The binder covers a patch of the target that combines two helical stretches with the loop before one and the tail after the other. The surface mixes charged side chains with exposed aliphatic and aromatic ones. The target is a head-tail connector protein from Alphaproteobacteria, and the binder is an 87-residue minibinder that meets it mainly through its first two helices.

Target sequence: MTDLSALKLHLRLDADDTSEDTLLEAKLAAATAMARAYTGTSRTGPVRDEAILKIAAELYENREADAAPVEALRLLDPFRNWTFG

Starting binder: SIAELHYEFHEKLKRAYMTASGEERKIIMEMKQTGLDLAEEPKPEYIDRLYRLIREFRERFGSNPNIEEARNILKRIEKEYERMAAQ

Folding the sequences together gives this model.
């Protein structure tokens, strides 16, 4: 699940602290868009959810919005077509 | 984590596919598609289908180390989904 509560839990933030909710929602939206671009699909499920949370957490912790974390993106490889050259 | 297990499962199938014949590749692609379906919607019937496809592969083509390791990973995926459901 890629909602705000899950992201706060992943980041070890207090669930009752709403001071950054707008920022966190923006990071979730950006992570979701990156996942869609990387995979070419908007499919859901626990694997995609975990990857999106990891991407959103990295965007929150690092100011570099351009650079999606490679580790999280690779977790989405099952959703991509195989390319062998 | 469940995402890491699916990644490793997918990687074993991919490695088996790279060295497989056309007939082997057909069944490995069915494994890949079923694994994707499982990753999107964790239903017991997808797990059962993966075990059946892996058994069929072994019966028709013999053991492939990557397919056997994928089976080991599938056992771990099954246990992880059981743990998640019990929570």
């Amino acid at each position: 699940m890629t909602d705000l509560s899950a992201l706060k839990l992943h980041l070890r933030l207090d669930a009752d602290d709403t001071s950054e909710d707008t920022l966190l929602e923006a990071k979730l939206a950006a992570a979701t868009a990156m996942a869609r671009a990387y995979t070419g699909t908007s499919r859901t499920g626990p694997v995609r959810d975990e990857a999106i949370l990891k991407i959103a957490a990295e965007l929150y912790e690092n100011r570099e919005a351009d650079a999606a974390p490679v580790e999280a993106l690779r977790l989405l490889d099952p959703f991509r077509n195989w390319t062998f050259g | 984590s469940i995402a890491e297990l699916h990644y490793e499962f997918h990687e074993k199938l991919k490695r088996a596919y790279m060295t497989a014949s056309g007939e082997e590749r057909k069944i490995i692609m069915e494994m890949k598609q079923t694994g994707l379906d499982l990753a999107e919607e964790p239903k017991p019937e997808y797990i059962d289908r993966l075990y059946r496809l892996i058994r069929e592969f072994r019966e028709r083509f013999g053991s492939n180390p990557n397919i056997e390791e994928a089976r080991n990973i599938l056992k771990r995926i099954e246990k992880e989904y059981e743990r998640m459901a019990a929570q």

All structures and binding effects here are model predictions, and experiments might show something different. Every replacement is made in the binder, on the best design so far.

## Mutant 1: positions 7 and 29

Tyrosine 7 to phenylalanine comes with methionine 29 to isoleucine. Tyr7 lies against the target's Arg74, Leu75 and Asp77, and Met29 against its Trp82. Per the model, the pair probably impairs recognition severely and is dropped. No reliable complex emerges, so the lost hydroxyl and the new branched side chain cannot be judged separately.

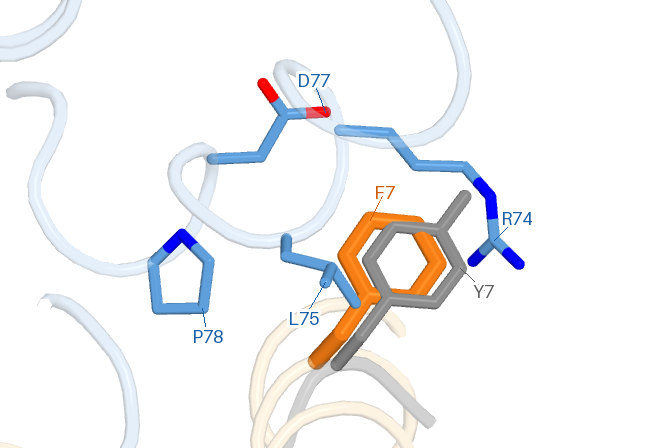
Tyrosine 7 to phenylalanine beside target Arg74, Leu75 and Asp77, with the old side chain gray, the new one orange and target residues blue. Only one of the repeated predictions is pictured each time, with dashes for its possible hydrogen bonds; the text follows the consensus of the predictions, so the two can differ.

## Mutant 2: positions 22 and 40

In the second helix, glycine 22 to proline accompanies glutamate 40 to isoleucine. Gly22 has no steady target contact, while Glu40 rests on the target's Arg43 and forms a salt bridge with it. Predicted affinity increases, and both replacements carry forward. Pro22 makes no steady contact either, but Ile40 touches both Arg43 and the target's Phe79. Nonpolar packing may outweigh an exposed salt bridge, though this pair cannot assign the credit.

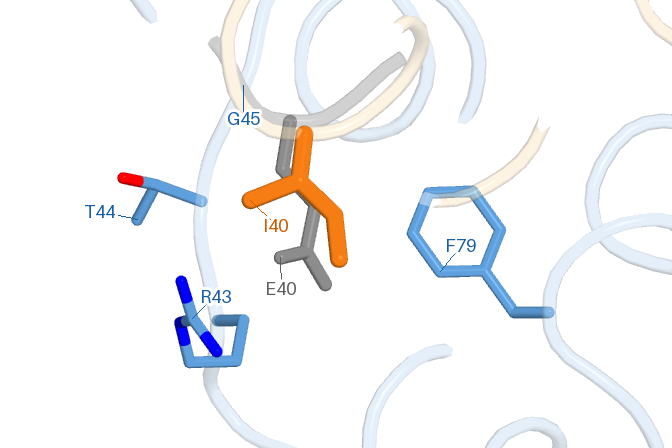
Glutamate 40 to isoleucine near target Arg43 and Phe79.

## Mutant 3: position 13

Leucine 13 to isoleucine alters a first-helix contact with the target's Trp82. The mutant shows essentially unchanged predicted binding, so leucine stays. Ile13 still meets the ring, although the binder's Ile28 loses touch with it. Either isomer seems to supply enough nonpolar surface.

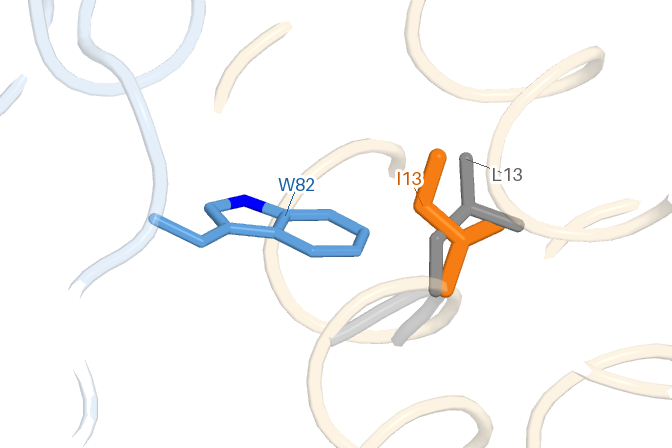
Leucine 13 to isoleucine beside target Trp82.

## Mutant 4: positions 11 and 39

Glutamate 11 to alanine is paired with alanine 39 to arginine. Glu11 sits near a like charge, the target's Asp77, and Ala39 touches the target's Val47. Against the best design so far, the mutant ranks far lower for predicted binding and is discarded. It has no dependable pose. Arginine may crowd a small nonpolar site, outweighing any relief of repulsion, but neither change is isolated.

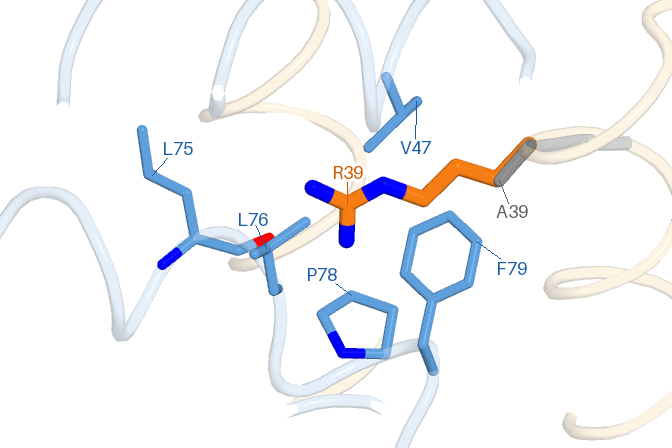
Alanine 39 to arginine, laid onto the earlier design's pose, near target Val47, Pro78 and Phe79.

## Mutant 5: position 2

Isoleucine 2 to glutamate changes a residue whose backbone hydrogen-bonds to the target's Glu50. The model suggests that recognition suffers badly, and isoleucine remains. The binder cannot be placed with confidence. Plausibly, the new carboxylate repels Glu50 just where that residue holds the start of the first helix.

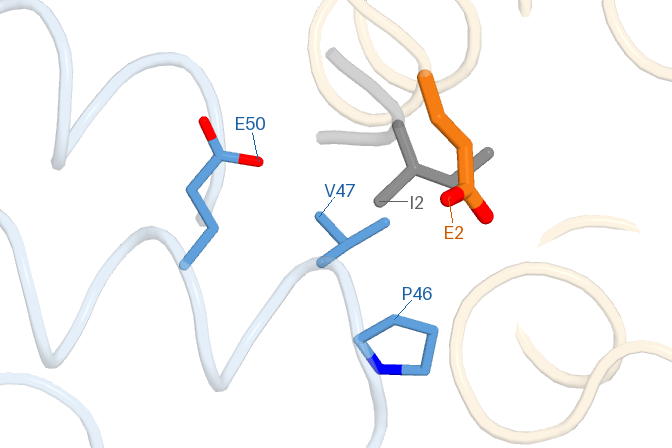
Isoleucine 2 to glutamate near target Pro46, Val47 and Glu50.

## Mutant 6: position 40

Isoleucine 40 to glutamate restores the original residue where isoleucine contacts the target's Arg43 and Phe79. Computed affinity decreases, so Ile40 stays. The salt bridge returns and the binder's Leu36 reaches Arg43, but position 40 loses Phe79. Because Pro22 is present in both designs, this isolates the advantage of isoleucine, which probably comes from covering the aromatic ring.

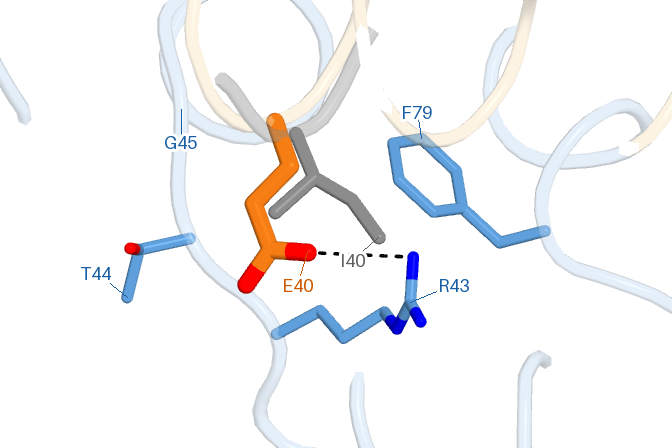
Isoleucine 40 to glutamate near target Arg43 and Phe79.

## Mutant 7: positions 18 and 36

Methionine 18 to tyrosine joins leucine 36 to isoleucine. The old residues touch the target's Phe84 and Phe79, respectively. The mutant shows reduced binding in the model and is set aside. Ile36 keeps Phe79, which the binder's Ala39 now also meets, but Tyr18 finds no steady partner and the binder's Lys14 leaves Phe84. Poorer coverage of Phe84 may explain the decline, though either replacement could contribute.

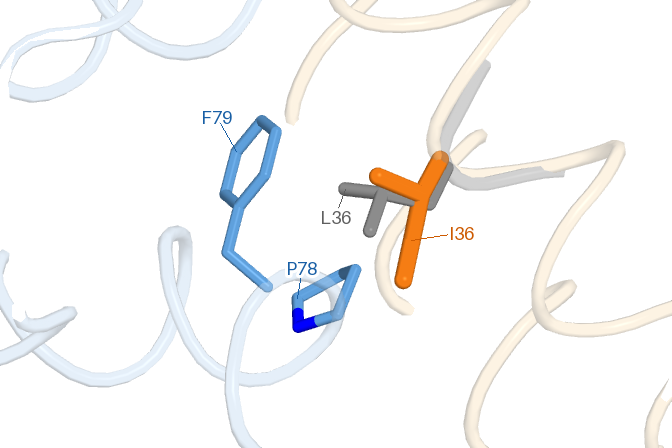
Leucine 36 to isoleucine beside target Pro78 and Phe79.

## Mutant 8: positions 2 and 3

Isoleucine 2 to tyrosine comes with alanine 3 to valine. Both old residues hydrogen-bond through their backbones to the target's Glu50, and Ala3 nestles against that residue, Val47 and Leu75. Compared with the best design so far, the pair ranks much lower for predicted binding and is dropped. No convincing arrangement is found. Extra bulk at either position could push the helix tip away from Glu50.

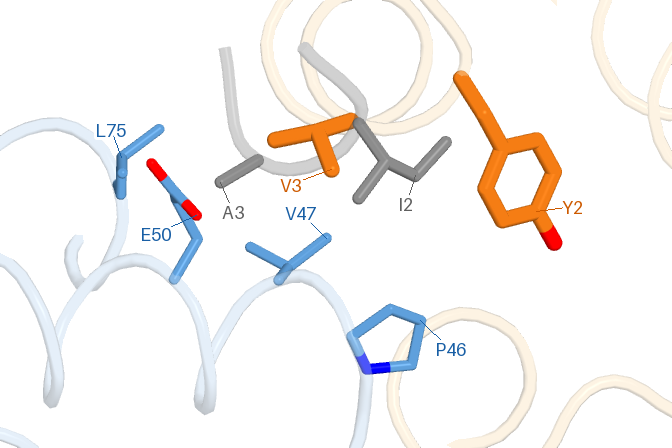
Isoleucine 2 to tyrosine and alanine 3 to valine near target Val47, Glu50 and Leu75.

## Mutant 9: position 36

Leucine 36 to threonine puts a smaller, polar residue where leucine rests on the target's Phe79. Per the model, it probably enhances recognition, and it carries forward. Thr36 retains Phe79 and hydrogen-bonds to the backbone of the target's Pro78. The binder's Lys32 also bonds to that backbone, its Lys14 bonds to the backbone of target Thr83, and its Ala39 shifts from Val47 to Phe79. Threonine likely helps by satisfying an exposed carbonyl while keeping some nonpolar contact.

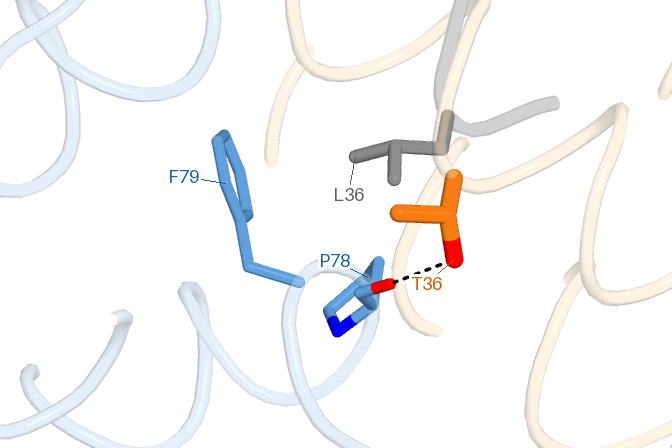
Leucine 36 to threonine beside target Pro78 and Phe79.

## Mutant 10: position 40

Isoleucine 40 to proline replaces the side chain lying against the target's Arg43 and Phe79. Predicted affinity falls steeply, so isoleucine is retained. The model offers no trustworthy complex. Proline has less reach and no backbone amide hydrogen, so it may both uncover Phe79 and distort the end of the second helix.

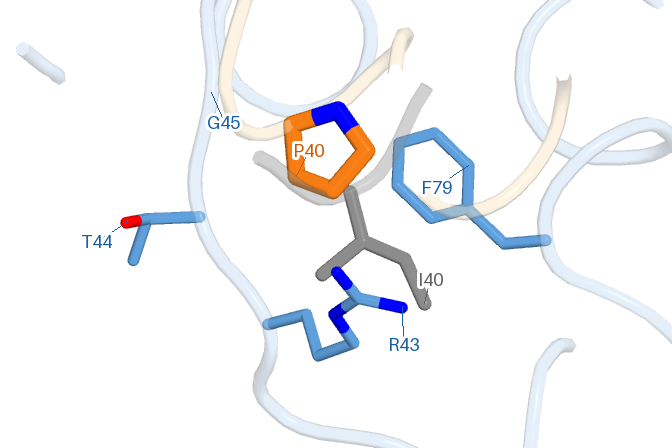
Isoleucine 40 to proline near target Arg43 and Phe79.

## Mutant 11: positions 3 and 6

Alanine 3 to leucine accompanies histidine 6 to methionine. Both old residues touch the target's Val47, and Ala3 also meets Glu50 and Leu75. The mutant shows greatly reduced predicted binding and is not kept. Leu3 trades Val47 for the target's Ala51, while Met6 adds the target's Pro78. The binder's Glu4 loses its salt bridge to target Lys54, and its Tyr7 leaves Asp77. The replacements may shift the helix enough to cost more than they add.

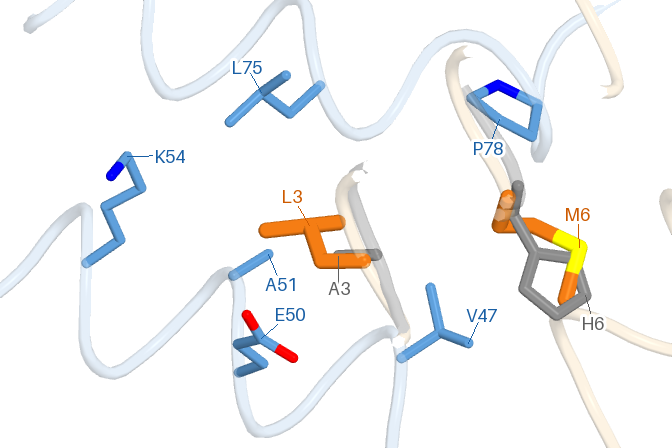
Alanine 3 to leucine and histidine 6 to methionine among target Val47, Glu50, Ala51, Leu75 and Pro78.

## Mutant 12: positions 4 and 32

Glutamate 4 to isoleucine is combined with lysine 32 to tyrosine. Glu4 pairs with the target's Lys54, while Lys32 lies along the target's Trp82 and hydrogen-bonds to the backbones of Pro78 and Arg80. Beside the best design so far, the mutant ranks far lower for computed binding and is discarded. Ile4 only grazes the target's Leu75, and Tyr32 keeps Trp82 without the hydrogen bonds. The binder's Leu13 and Ile28 also leave Trp82. Losing polar anchors on both helices is a likely cause, with the shares unknown.

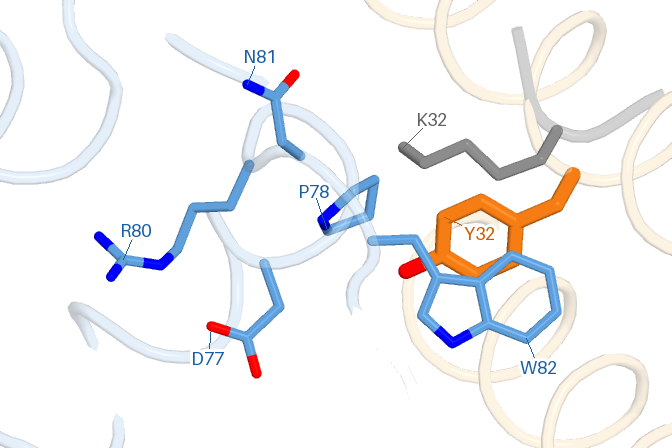
Lysine 32 to tyrosine near target Pro78, Arg80 and Trp82.

## Mutant 13: positions 3 and 40

Alanine 3 to methionine comes with isoleucine 40 to tyrosine. Ala3 fits against the target's Val47, Glu50 and Leu75, and Ile40 against its Arg43 and Phe79. The model indicates that recognition is probably much impaired, and neither replacement stays. Both new side chains keep those neighbors, and the binder's Asp37 gains a salt bridge to Arg43. However, binder positions 1 to 3 lose their hydrogen bonds to Glu50. Crowding by Met3 is plausible, although Tyr40 may contribute.

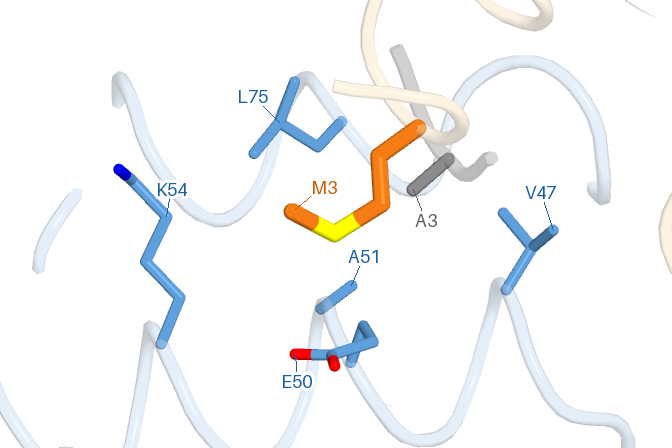
Alanine 3 to methionine among target Val47, Glu50, Ala51 and Leu75.

## Mutant 14: position 32

Lysine 32 to tryptophan changes the residue that flanks the target's Trp82 and bonds to the backbones of Pro78 and Arg80. Modelled affinity drops sharply, and lysine remains. No pose is well supported. As with tyrosine here, a rigid ring probably cannot replace a flexible chain that delivers an amino group to backbone carbonyls.

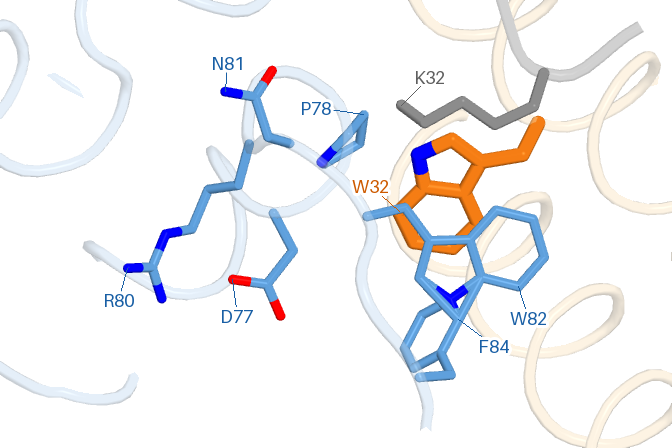
Lysine 32 to tryptophan near target Pro78, Arg80 and Trp82.

## Mutant 15: position 7

Tyrosine 7 to tryptophan enlarges a residue that now hydrogen-bonds to the target's Arg74 and rests against it and Asp77. The mutant shows about the same predicted binding, so tyrosine stays. Trp7 loses that packing but bonds to the backbone of Arg74, and the binder's Glu11 is no longer close to Asp77. These effects may cancel.

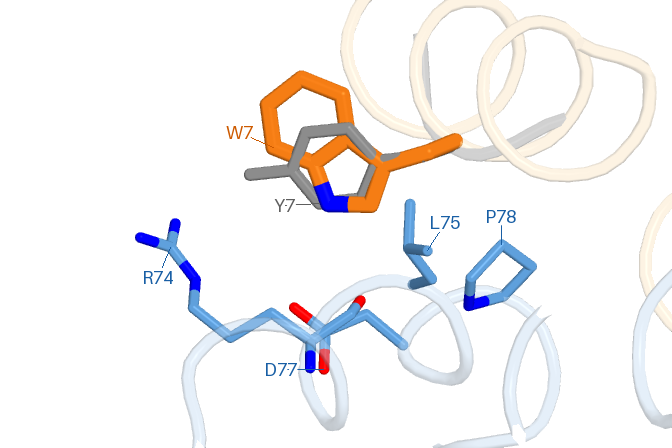
Tyrosine 7 to tryptophan beside target Arg74, Leu75 and Asp77.

## Mutant 16: position 29

Methionine 29 to tryptophan places an aromatic ring where methionine touches the target's Trp82. It ranks about level with the best design so far for predicted binding, and methionine stays. Trp29 meets Trp82, but the binder's Ile28 loses that contact and its Lys14 loses the bond to target Thr83. The larger ring seems to redistribute contact without improving it.

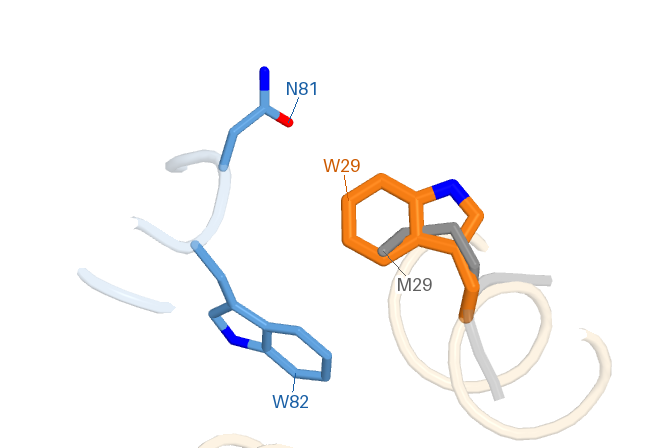
Methionine 29 to tryptophan near target Asn81 and Trp82.

## Mutant 17: positions 39 and 40

Alanine 39 to glutamate accompanies isoleucine 40 to valine. Both old residues touch the target's Phe79, and Ile40 also meets Arg43. Per the model, recognition probably suffers heavily, and the pair is dropped. The placement is too uncertain to interpret. A charge at position 39 may suit this nonpolar site poorly, as suspected for arginine, but the shorter valine could also matter.

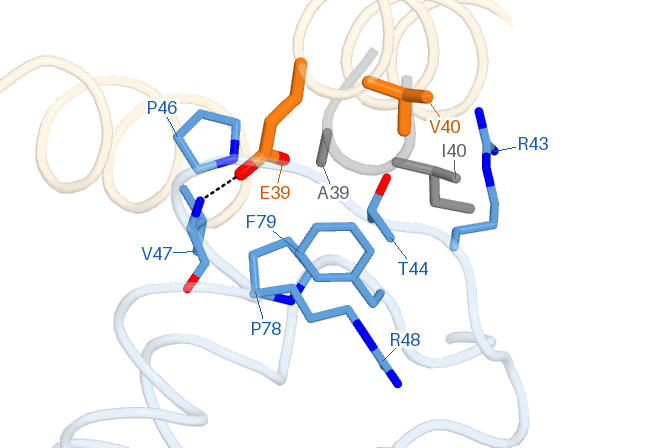
Alanine 39 to glutamate and isoleucine 40 to valine near target Arg43, Val47 and Phe79.

## Mutant 18: position 2

Isoleucine 2 to leucine alters a residue that touches the target's Pro46 and bonds through its backbone to Glu50. Predicted affinity roughly matches that of the best design so far, so isoleucine stays. Leu2 preserves both interactions and takes up the target's Val47, which the binder's Ala3 loses. The binder's Ser1 gains a hydrogen bond to target Lys54. A similarly sized aliphatic residue apparently serves equally well.

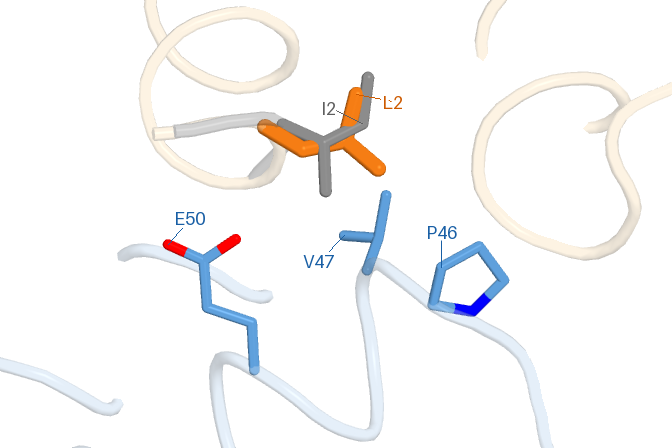
Isoleucine 2 to leucine near target Pro46, Val47 and Glu50.

## What this target wants

The best design overall is mutant 9, carrying glycine 22 to proline, leucine 36 to threonine and glutamate 40 to isoleucine. Its interface is confidently modelled, and its predicted binding is far better than that of the start.

Final binder: SIAELHYEFHEKLKRAYMTASPEERKIIMEMKQTGTDLAIEPKPEYIDRLYRLIREFRERFGSNPNIEEARNILKRIEKEYERMAAQ

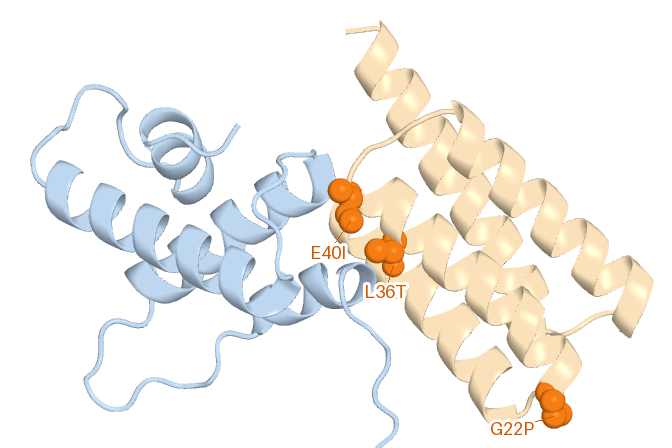
The final complex, with the target pale blue, the binder pale orange and side chains that differ from the start as orange spheres.

At the start of the first helix, the predictions favor a close approach to the target's Glu50, with isoleucine or leucine at binder position 2 and alanine at 3. The binder's Glu4 pairs with target Lys54, and position 7 accepts tyrosine or tryptophan beside target Arg74. Binder residues Leu13, Lys14, Tyr17, Met18, Ile28 and Met29 cover the target's Trp82 and Phe84, with isoleucine tolerated at 13 and tryptophan at 29.

Along the second helix, the predictions favor Lys32 and Thr36 as hydrogen-bond donors to the target's backbone around Pro78, with Ala39 and Ile40 against its Phe79. The contribution of the binder's Pro22 remains unresolved.

They argue against glutamate at binder position 2, aromatic rings at 32, and glutamate or proline at 40. Larger residues at 3 and charged ones at 39 are also best avoided, though that evidence comes only from paired replacements.